Researcher: The target is the HicB-like antitoxin of toxin-antitoxin system domain-containing protein from Candidatus Berkelbacteria: MRNSYKKGNITVFVYPENSKFIGVCLELDIVEEGNNLEQVKNILSDAVKTHVEIVIKNKLSKNLLNRPAPKEYWDRFFSYLATIKQMKKNVMQQEVQPTLVSTIPFGSLTPC

The starting minibinder is: MKIKIKYSVYESLIRGIKEQSEEEDEALREAYESLEKLAELVKNDPELYDATKKIAKKVGKRLN

Folding the sequences together gives this model.
């Protein structure tokens, strides 16, 4: 589904890398990093909200709502989903590093 | 200075607009219009304003 001024969704994916956390918005090509998951979640959510608000409020190009992040982030995201799916099938518990995936509809970002 | 755009947000916007400005016709026109709007949003930051207007001038020449 392509995002528009009225309707859309974005995906926030936060994962650990080395000694820090990386957050990416897969549909807007916004990347943030920080010291812990909650910090990155907050920073990334603010950046996504601001980006969407600016584009919608000022009628900037709709293409700015549809800028997929580099392939490496999509590959990592799908690899994570595959890992979670395999863990459920095997019933055996594996420790997964702190990771967050959230899908946010535009209505919750720009209430008016 | 009432509104300040975080640099990472400016970067995401300008990067997207620049990529679109490589296209033709309506896409190019939309990119130009977006550049002028972005320049207005950052007009109180001389460095960002000048950089944005410079790009807008180049894109605007292609429209004519």
């Amino acid at each position: 589904m392509r995002n528009s001024y009225k309707k859309g969704n974005i995906t926030v994916f936060v994962y650990p890398e080395n000694s820090k956390f990386i957050g990416v918005c897969l549909e807007l090509d916004i990347v943030e990093e920080g010291n812990n998951l909650e910090q990155v979640k907050n920073i990334l959510s603010d950046a996504v909200k601001t980006h969407v608000e600016i584009v919608i409020k000022n009628k900037l190009s709709k293409n700015l709502l549809n800028r997929p992040a580099p392939k490496e982030y999509w590959d990592r995201f799908f690899s994570y989903l595959a890992t979670i799916k395999q863990m459920k099938k095997n019933v055996m518990q594996q420790e997964v590093q702190p990771t967050l995936v959230s899908t946010i509809p535009f209505g919750s970002l720009t209430p008016c | 200075m009432k509104i300040k755009i975080k640099y990472s947000v400016y970067e995401s916007l300008i990067r997207g607009i620049k990529e679109q400005s490589e296209e033709e016709d309506e896409a190019l026109r939309e990119a130009y219009e977006s550049l002028e709007k972005l320049a207005e949003l950052v007009k109180n930051d001389p460095e960002l304003y000048d950089a944005t207007k410079k790009i807008a001038k180049k894109v605007g020449k292609r429209l004519n």

Modeller: All structures and binding effects here are computed, not measured.

Researcher: What does K6I+R15L+G16L do? Binder Lys6 and Arg15 form salt bridges with target Glu32 and Asp29, while Gly16 grazes target Leu64 and Arg67.

Modeller: Predicted affinity is far lower, and no reliable pose emerges. Lost charge pairs or crowding at position 16 could be responsible.

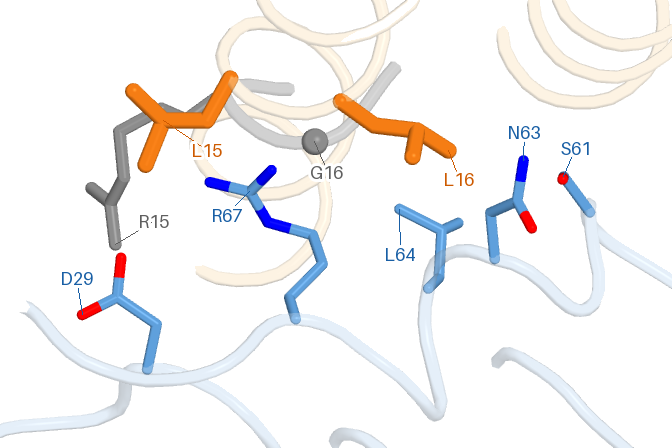
G16L and R15L overlaid on the earlier pose, with old side chains gray, new ones orange, and target residues including Asp29, Leu64 and Arg67 blue. In every panel, a dashed line is a polar contact in that particular model; some don't hold up in repeat predictions, and the text doesn't count them.

Researcher: And E11R? Binder Glu11, in the first helix, has no stable target contact.

Modeller: It brings a predicted gain and becomes the working design. Arg11 has no stable contact either, but binder Ser12 shifts its hydrogen bond from target His51 to the Leu28 backbone, and binder Leu13 reaches target Leu64. The benefit may be indirect.

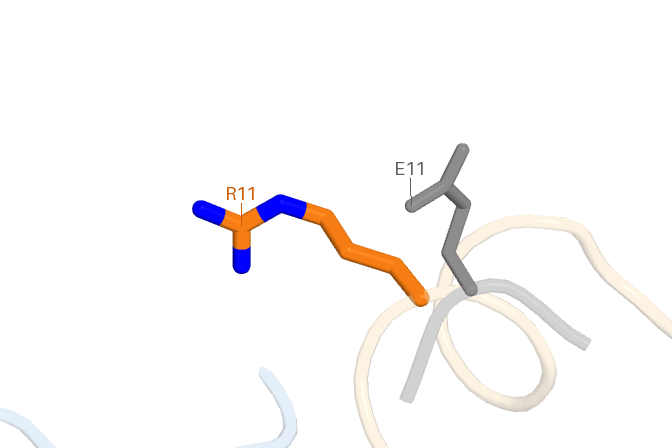
E11R, with no target residue close enough to draw.

Researcher: What about G16M, at the glycine beside target Leu64 and Arg67?

Modeller: The predicted loss is large. Methionine lies against target Leu28, Ile30, His51 and Arg67, but despite new polar contacts elsewhere, binder Lys6 and Ser8 lose target Glu32, and binder Val9 loses target His51. Bulk here probably displaces the helix.

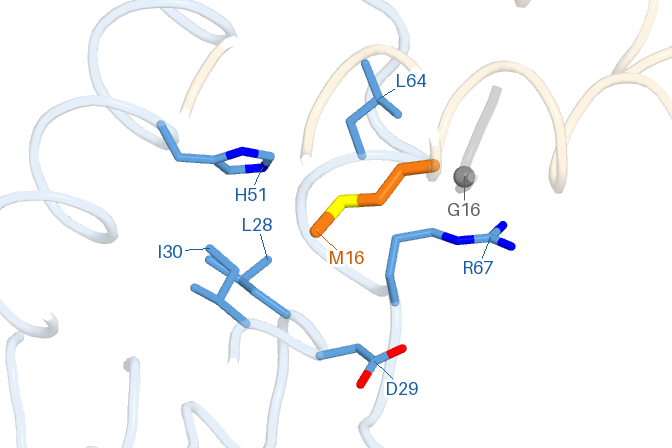
G16M among target Leu28, Ile30, His51 and Arg67.

Researcher: In M1S+I17L+K18A, only the old Ile17 touches the target, at Leu64. What happens?

Modeller: Predicted affinity is much higher, making this the working design. Leu17 still meets target Leu64, while binder Lys6 loses its bridge to target Glu32. Leucine and alanine favor helices and may stabilize this one, but the contacts don't explain the gain or single out a mutation.

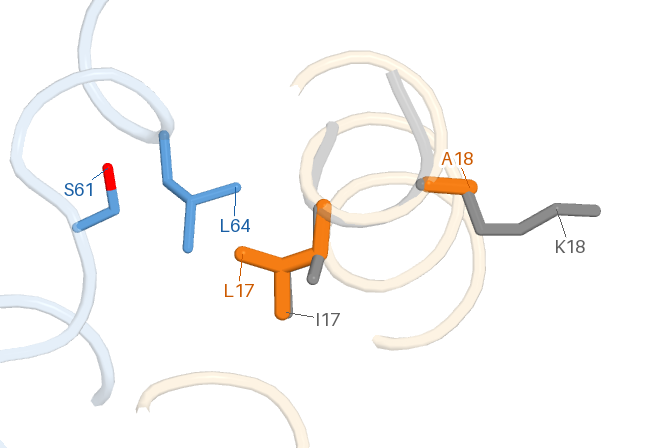
I17L and K18A with target Ser61 and Leu64.

Researcher: And I3V, at a binder loop residue without a lasting target contact?

Modeller: Predicted affinity is essentially unchanged, so Ile3 stays. Valine also finds no partner, which may explain the indifference, although binder Val9 loses target Thr50.

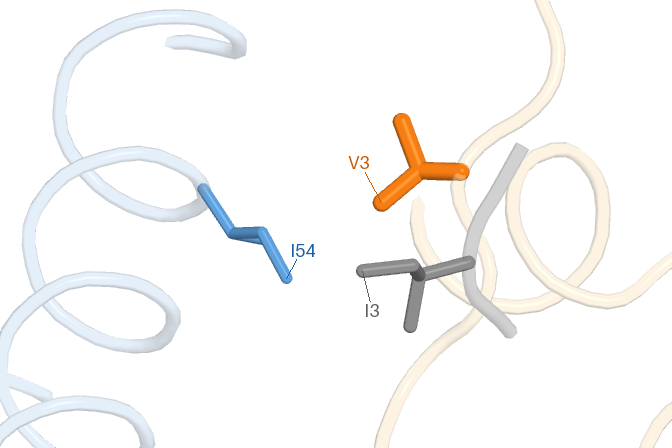
I3V near target Ile54, with the old binder overlaid on the new pose.

Researcher: How does S12V+E19M+S34N fare? Ser12 hydrogen-bonds to target Leu28's backbone, Glu19 pairs with target Arg67, and Ser34 contacts target Leu60 and Ser61.

Modeller: It is expected to reduce affinity sharply. Val12 rests against target Ile30 and His51, Met19 only brushes target Arg67, and Asn34 keeps the old contacts. The added nonpolar contact apparently cannot replace the lost hydrogen bond and salt bridge.

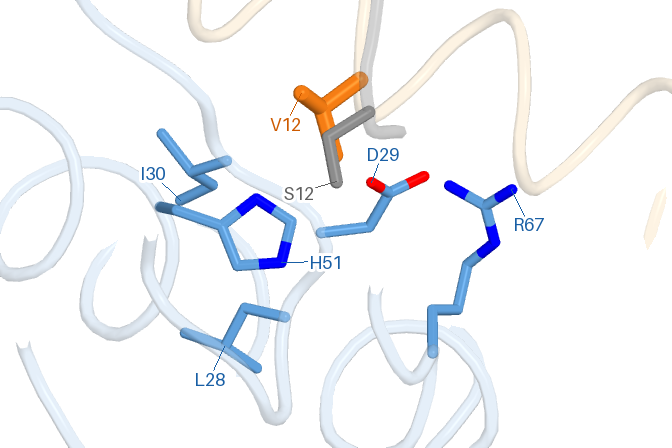
S12V with target Leu28, Ile30 and His51.

Researcher: What about V9Y+L17V+E30M? Val9 sits against target Ala47, Thr50 and His51, Leu17 meets target Leu64, and Glu30 skims target Ser61.

Modeller: A large predicted loss follows, with no dependable placement. Tyrosine may be too big against the target helix, and valine may weaken the binder's helix, but their effects cannot be separated.

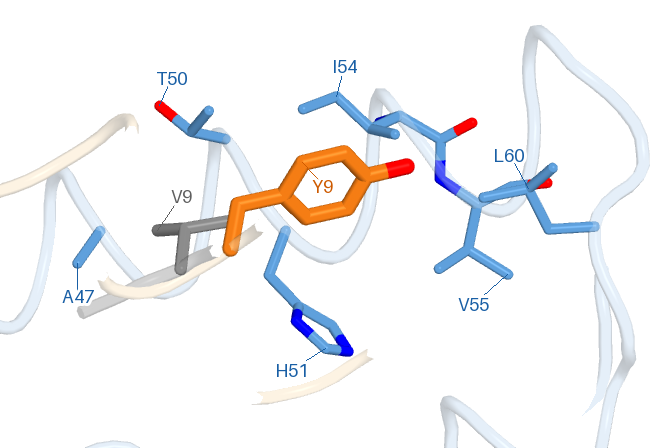
V9Y overlaid on the earlier pose beside target Ala47, Thr50 and His51.

Researcher: And S8T+L17M+K37E? Ser8 hydrogen-bonds to target Glu32 and Leu17 touches target Leu64. Lys37 lies along target Leu60, bonding to the Asn58 and Lys59 backbone.

Modeller: Predicted affinity is much lower, and the pose is uncertain. One possible cause is that glutamate cannot donate hydrogen bonds to backbone carbonyls as lysine does.

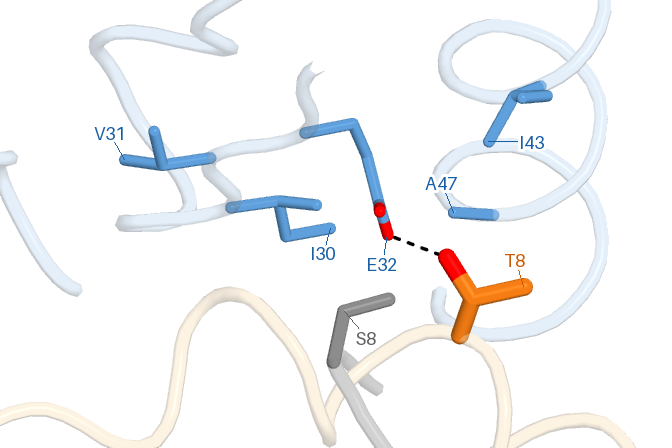
S8T near target Ile30, Val31 and Glu32.

Researcher: What does R15N+Q20L+Y49A do? Arg15 pairs with target Asp29, Gln20 hydrogen-bonds to target Ser61 and Asn63, and binder Tyr49 has no stable contact.

Modeller: Predicted affinity holds about level, so the working design stays. Asn15 only grazes target Arg67, while Leu20 leans on target Asn63. The lost salt bridge and hydrogen bonds seem dispensable, though the mutations could offset one another.

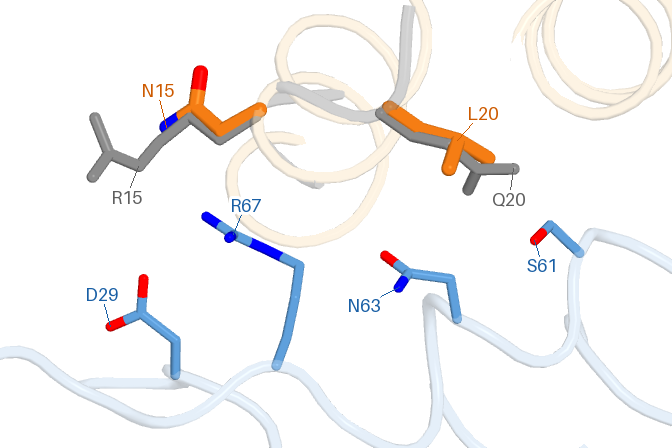
Q20L and R15N with target Asp29, Ser61, Asn63 and Arg67.

Researcher: And S8Y+S34T+K37R? Ser8 bonds to target Glu32, while binder Ser34 and Lys37 hold the target's Asn58 to Ser61 stretch.

Modeller: This design shows a large predicted loss and no trustworthy pose. All three replacements are bigger, so these polar sites may have limited room.

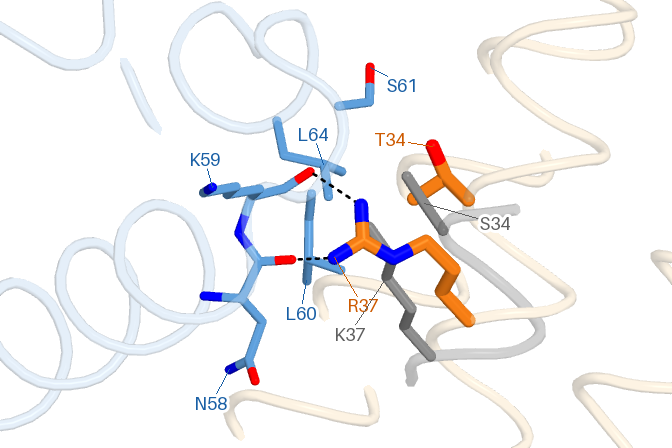
K37R and S34T beside target Asn58, Lys59, Leu60 and Ser61.

Researcher: What about L41V? Leu41, in the binder's second helix, touches target Asn58.

Modeller: There is little predicted change, and Leu41 remains. Valine contacts target Ile54 and Asn58, while binder Lys37 loses its bond to target Asn58, possibly an even trade.

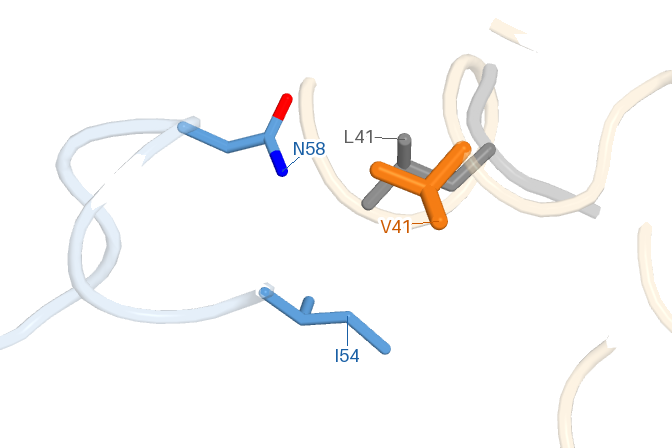
L41V with target Ile54 and Asn58.

Researcher: How does V9I+E19M+E30D fare? Val9 contacts target Ala47, Thr50 and His51, Glu19 bridges to target Arg67, and Glu30 brushes target Ser61.

Modeller: It is expected to reduce affinity greatly. Ile9 misses target His51, Met19 rests on target Arg67, and Asp30 bonds to target Ser61. Binder Glu23 now pairs with that arginine, but binder Ser8 and Ser12 lose their hydrogen bonds, suggesting a poorly seated first helix.

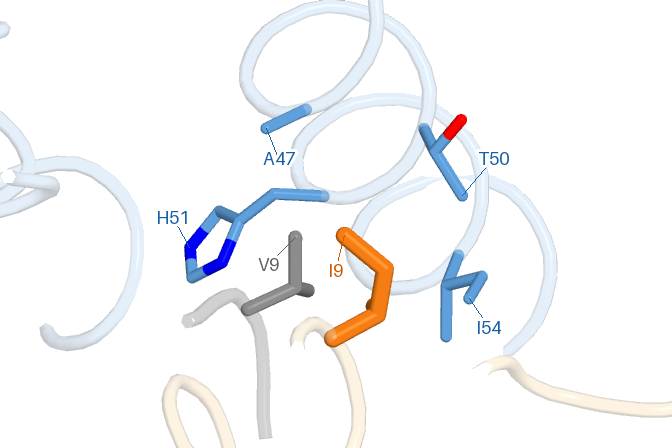
V9I with target Ala47, Thr50, His51 and Ile54.

Researcher: And L13K+S34A+L41Q? Leu13 touches target His51 and Leu64, Ser34 target Leu60 and Ser61, and Leu41 target Asn58.

Modeller: Predicted affinity is far lower. The binder adopts a different pose, where none of the new residues holds a target contact. Burying lysine's charge in leucine's place is probably costly, though the other mutations may contribute.

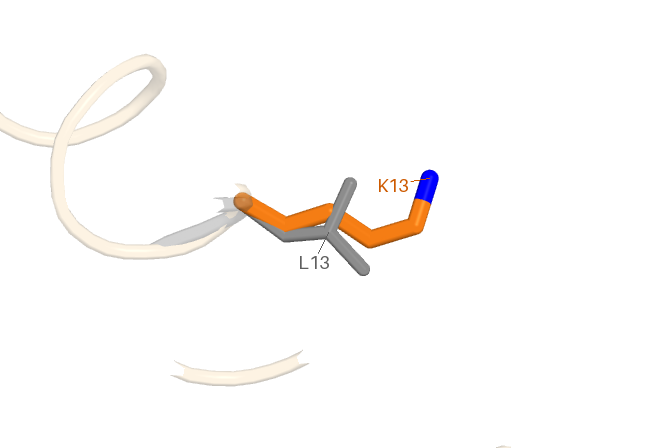
L13K, with the old binder overlaid on the new pose and no target residue near enough to draw.

Researcher: What does S12T do, given serine's bond to target Leu28's backbone?

Modeller: Predicted affinity is about the same, so Ser12 stays. Threonine only skims target Leu28, Ile30, His51 and Arg67. Binder Ser8, Val9 and Leu13 lose contacts, while binder Arg15 gains a bond to target Asp29's backbone, perhaps compensating.

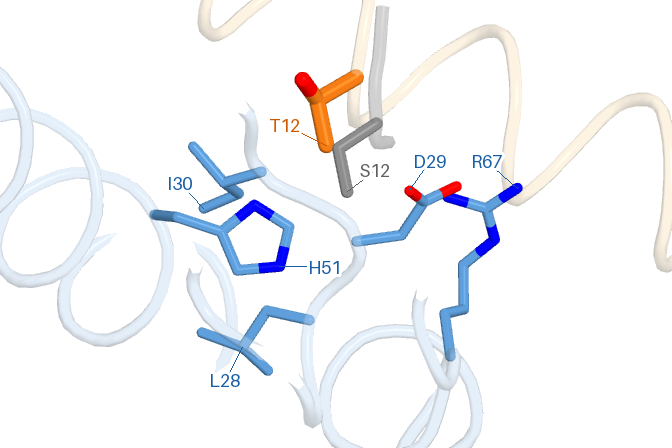
S12T among target Leu28, Ile30, His51 and Arg67.

Researcher: And K6P+R15Q+G60K? Lys6 now pairs with target Asp46 and Arg15 with target Asp29, while binder Gly60 has no lasting contact.

Modeller: It is expected to enhance affinity and becomes the working design. Pro6 nestles against target Ala47 and Thr50, Gln15 grazes target Asp29 and Arg67, and binder Lys60 stays free. Binder Arg11 takes over the bridge to target Asp29, and binder Ser12's backbone bonds to target Arg67. Proline may also stiffen the loop, but no mutation is isolated.

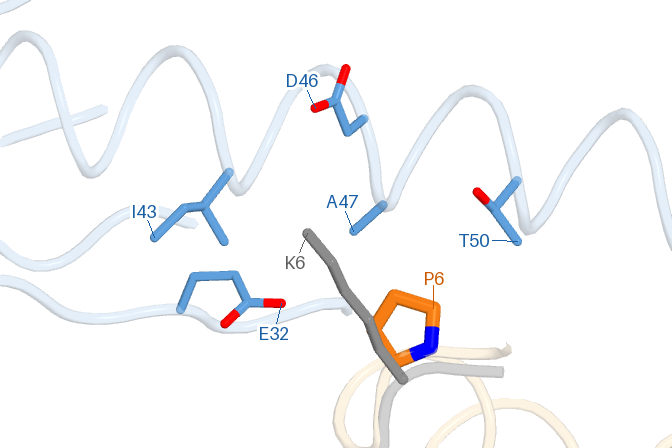
K6P with target Asp46, Ala47 and Thr50.

Researcher: What about Q15I+E19T+E30A? Gln15 lightly touches target Asp29 and Arg67, Glu19 pairs with that arginine, and Glu30 skims target Ser61.

Modeller: The predicted loss is large, with no credible pose. Removing the salt bridge could matter, as could putting two beta-branched residues into a helix.

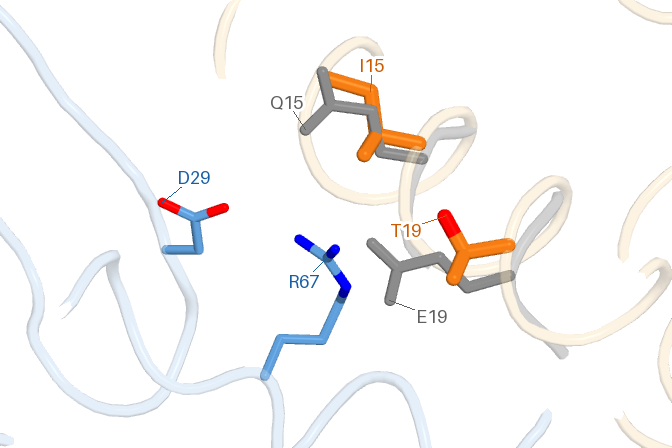
Q15I and E19T overlaid on the earlier pose near target Asp29 and Arg67.

Researcher: Which design is best overall?

Modeller: The one carrying M1S+K6P+E11R+R15Q+I17L+K18A+G60K, with a confidently modelled interface and much higher predicted affinity than the start: SKIKIPYSVYRSLIQGLAEQSEEEDEALREAYESLEKLAELVKNDPELYDATKKIAKKVKKRLN

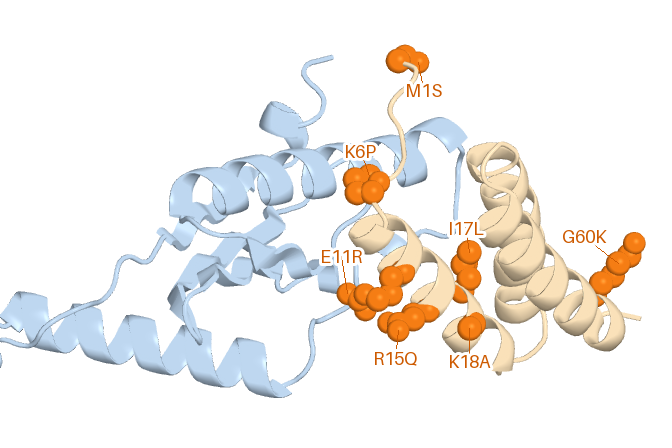
The final complex, with the target pale blue, the binder pale orange and side chains differing from the start as orange spheres.

Researcher: What does this target want from a binder?

Modeller: The predictions favor modestly sized nonpolar residues against the target's helical surface: binder Pro6 and Val9 around target Ala47, and binder Leu13 and Leu17 around target Leu64. They favor small hydroxyl side chains at binder positions 8 and 12, facing target Glu32 and the Leu28 backbone, and glycine at 16. Binder Arg11 and Glu19 complement target Asp29 and Arg67, while binder Ser34 and Lys37 bond to the backbone around target Leu60.

Binder positions 3, 15, 20 and 41 appear more tolerant. The clearest thing to avoid is bulk at 16, even when it adds contacts. On evidence from combined mutations only, the predictions also discourage enlarging 8 or 9, placing a charge at 13, and replacing Glu19 or Lys37.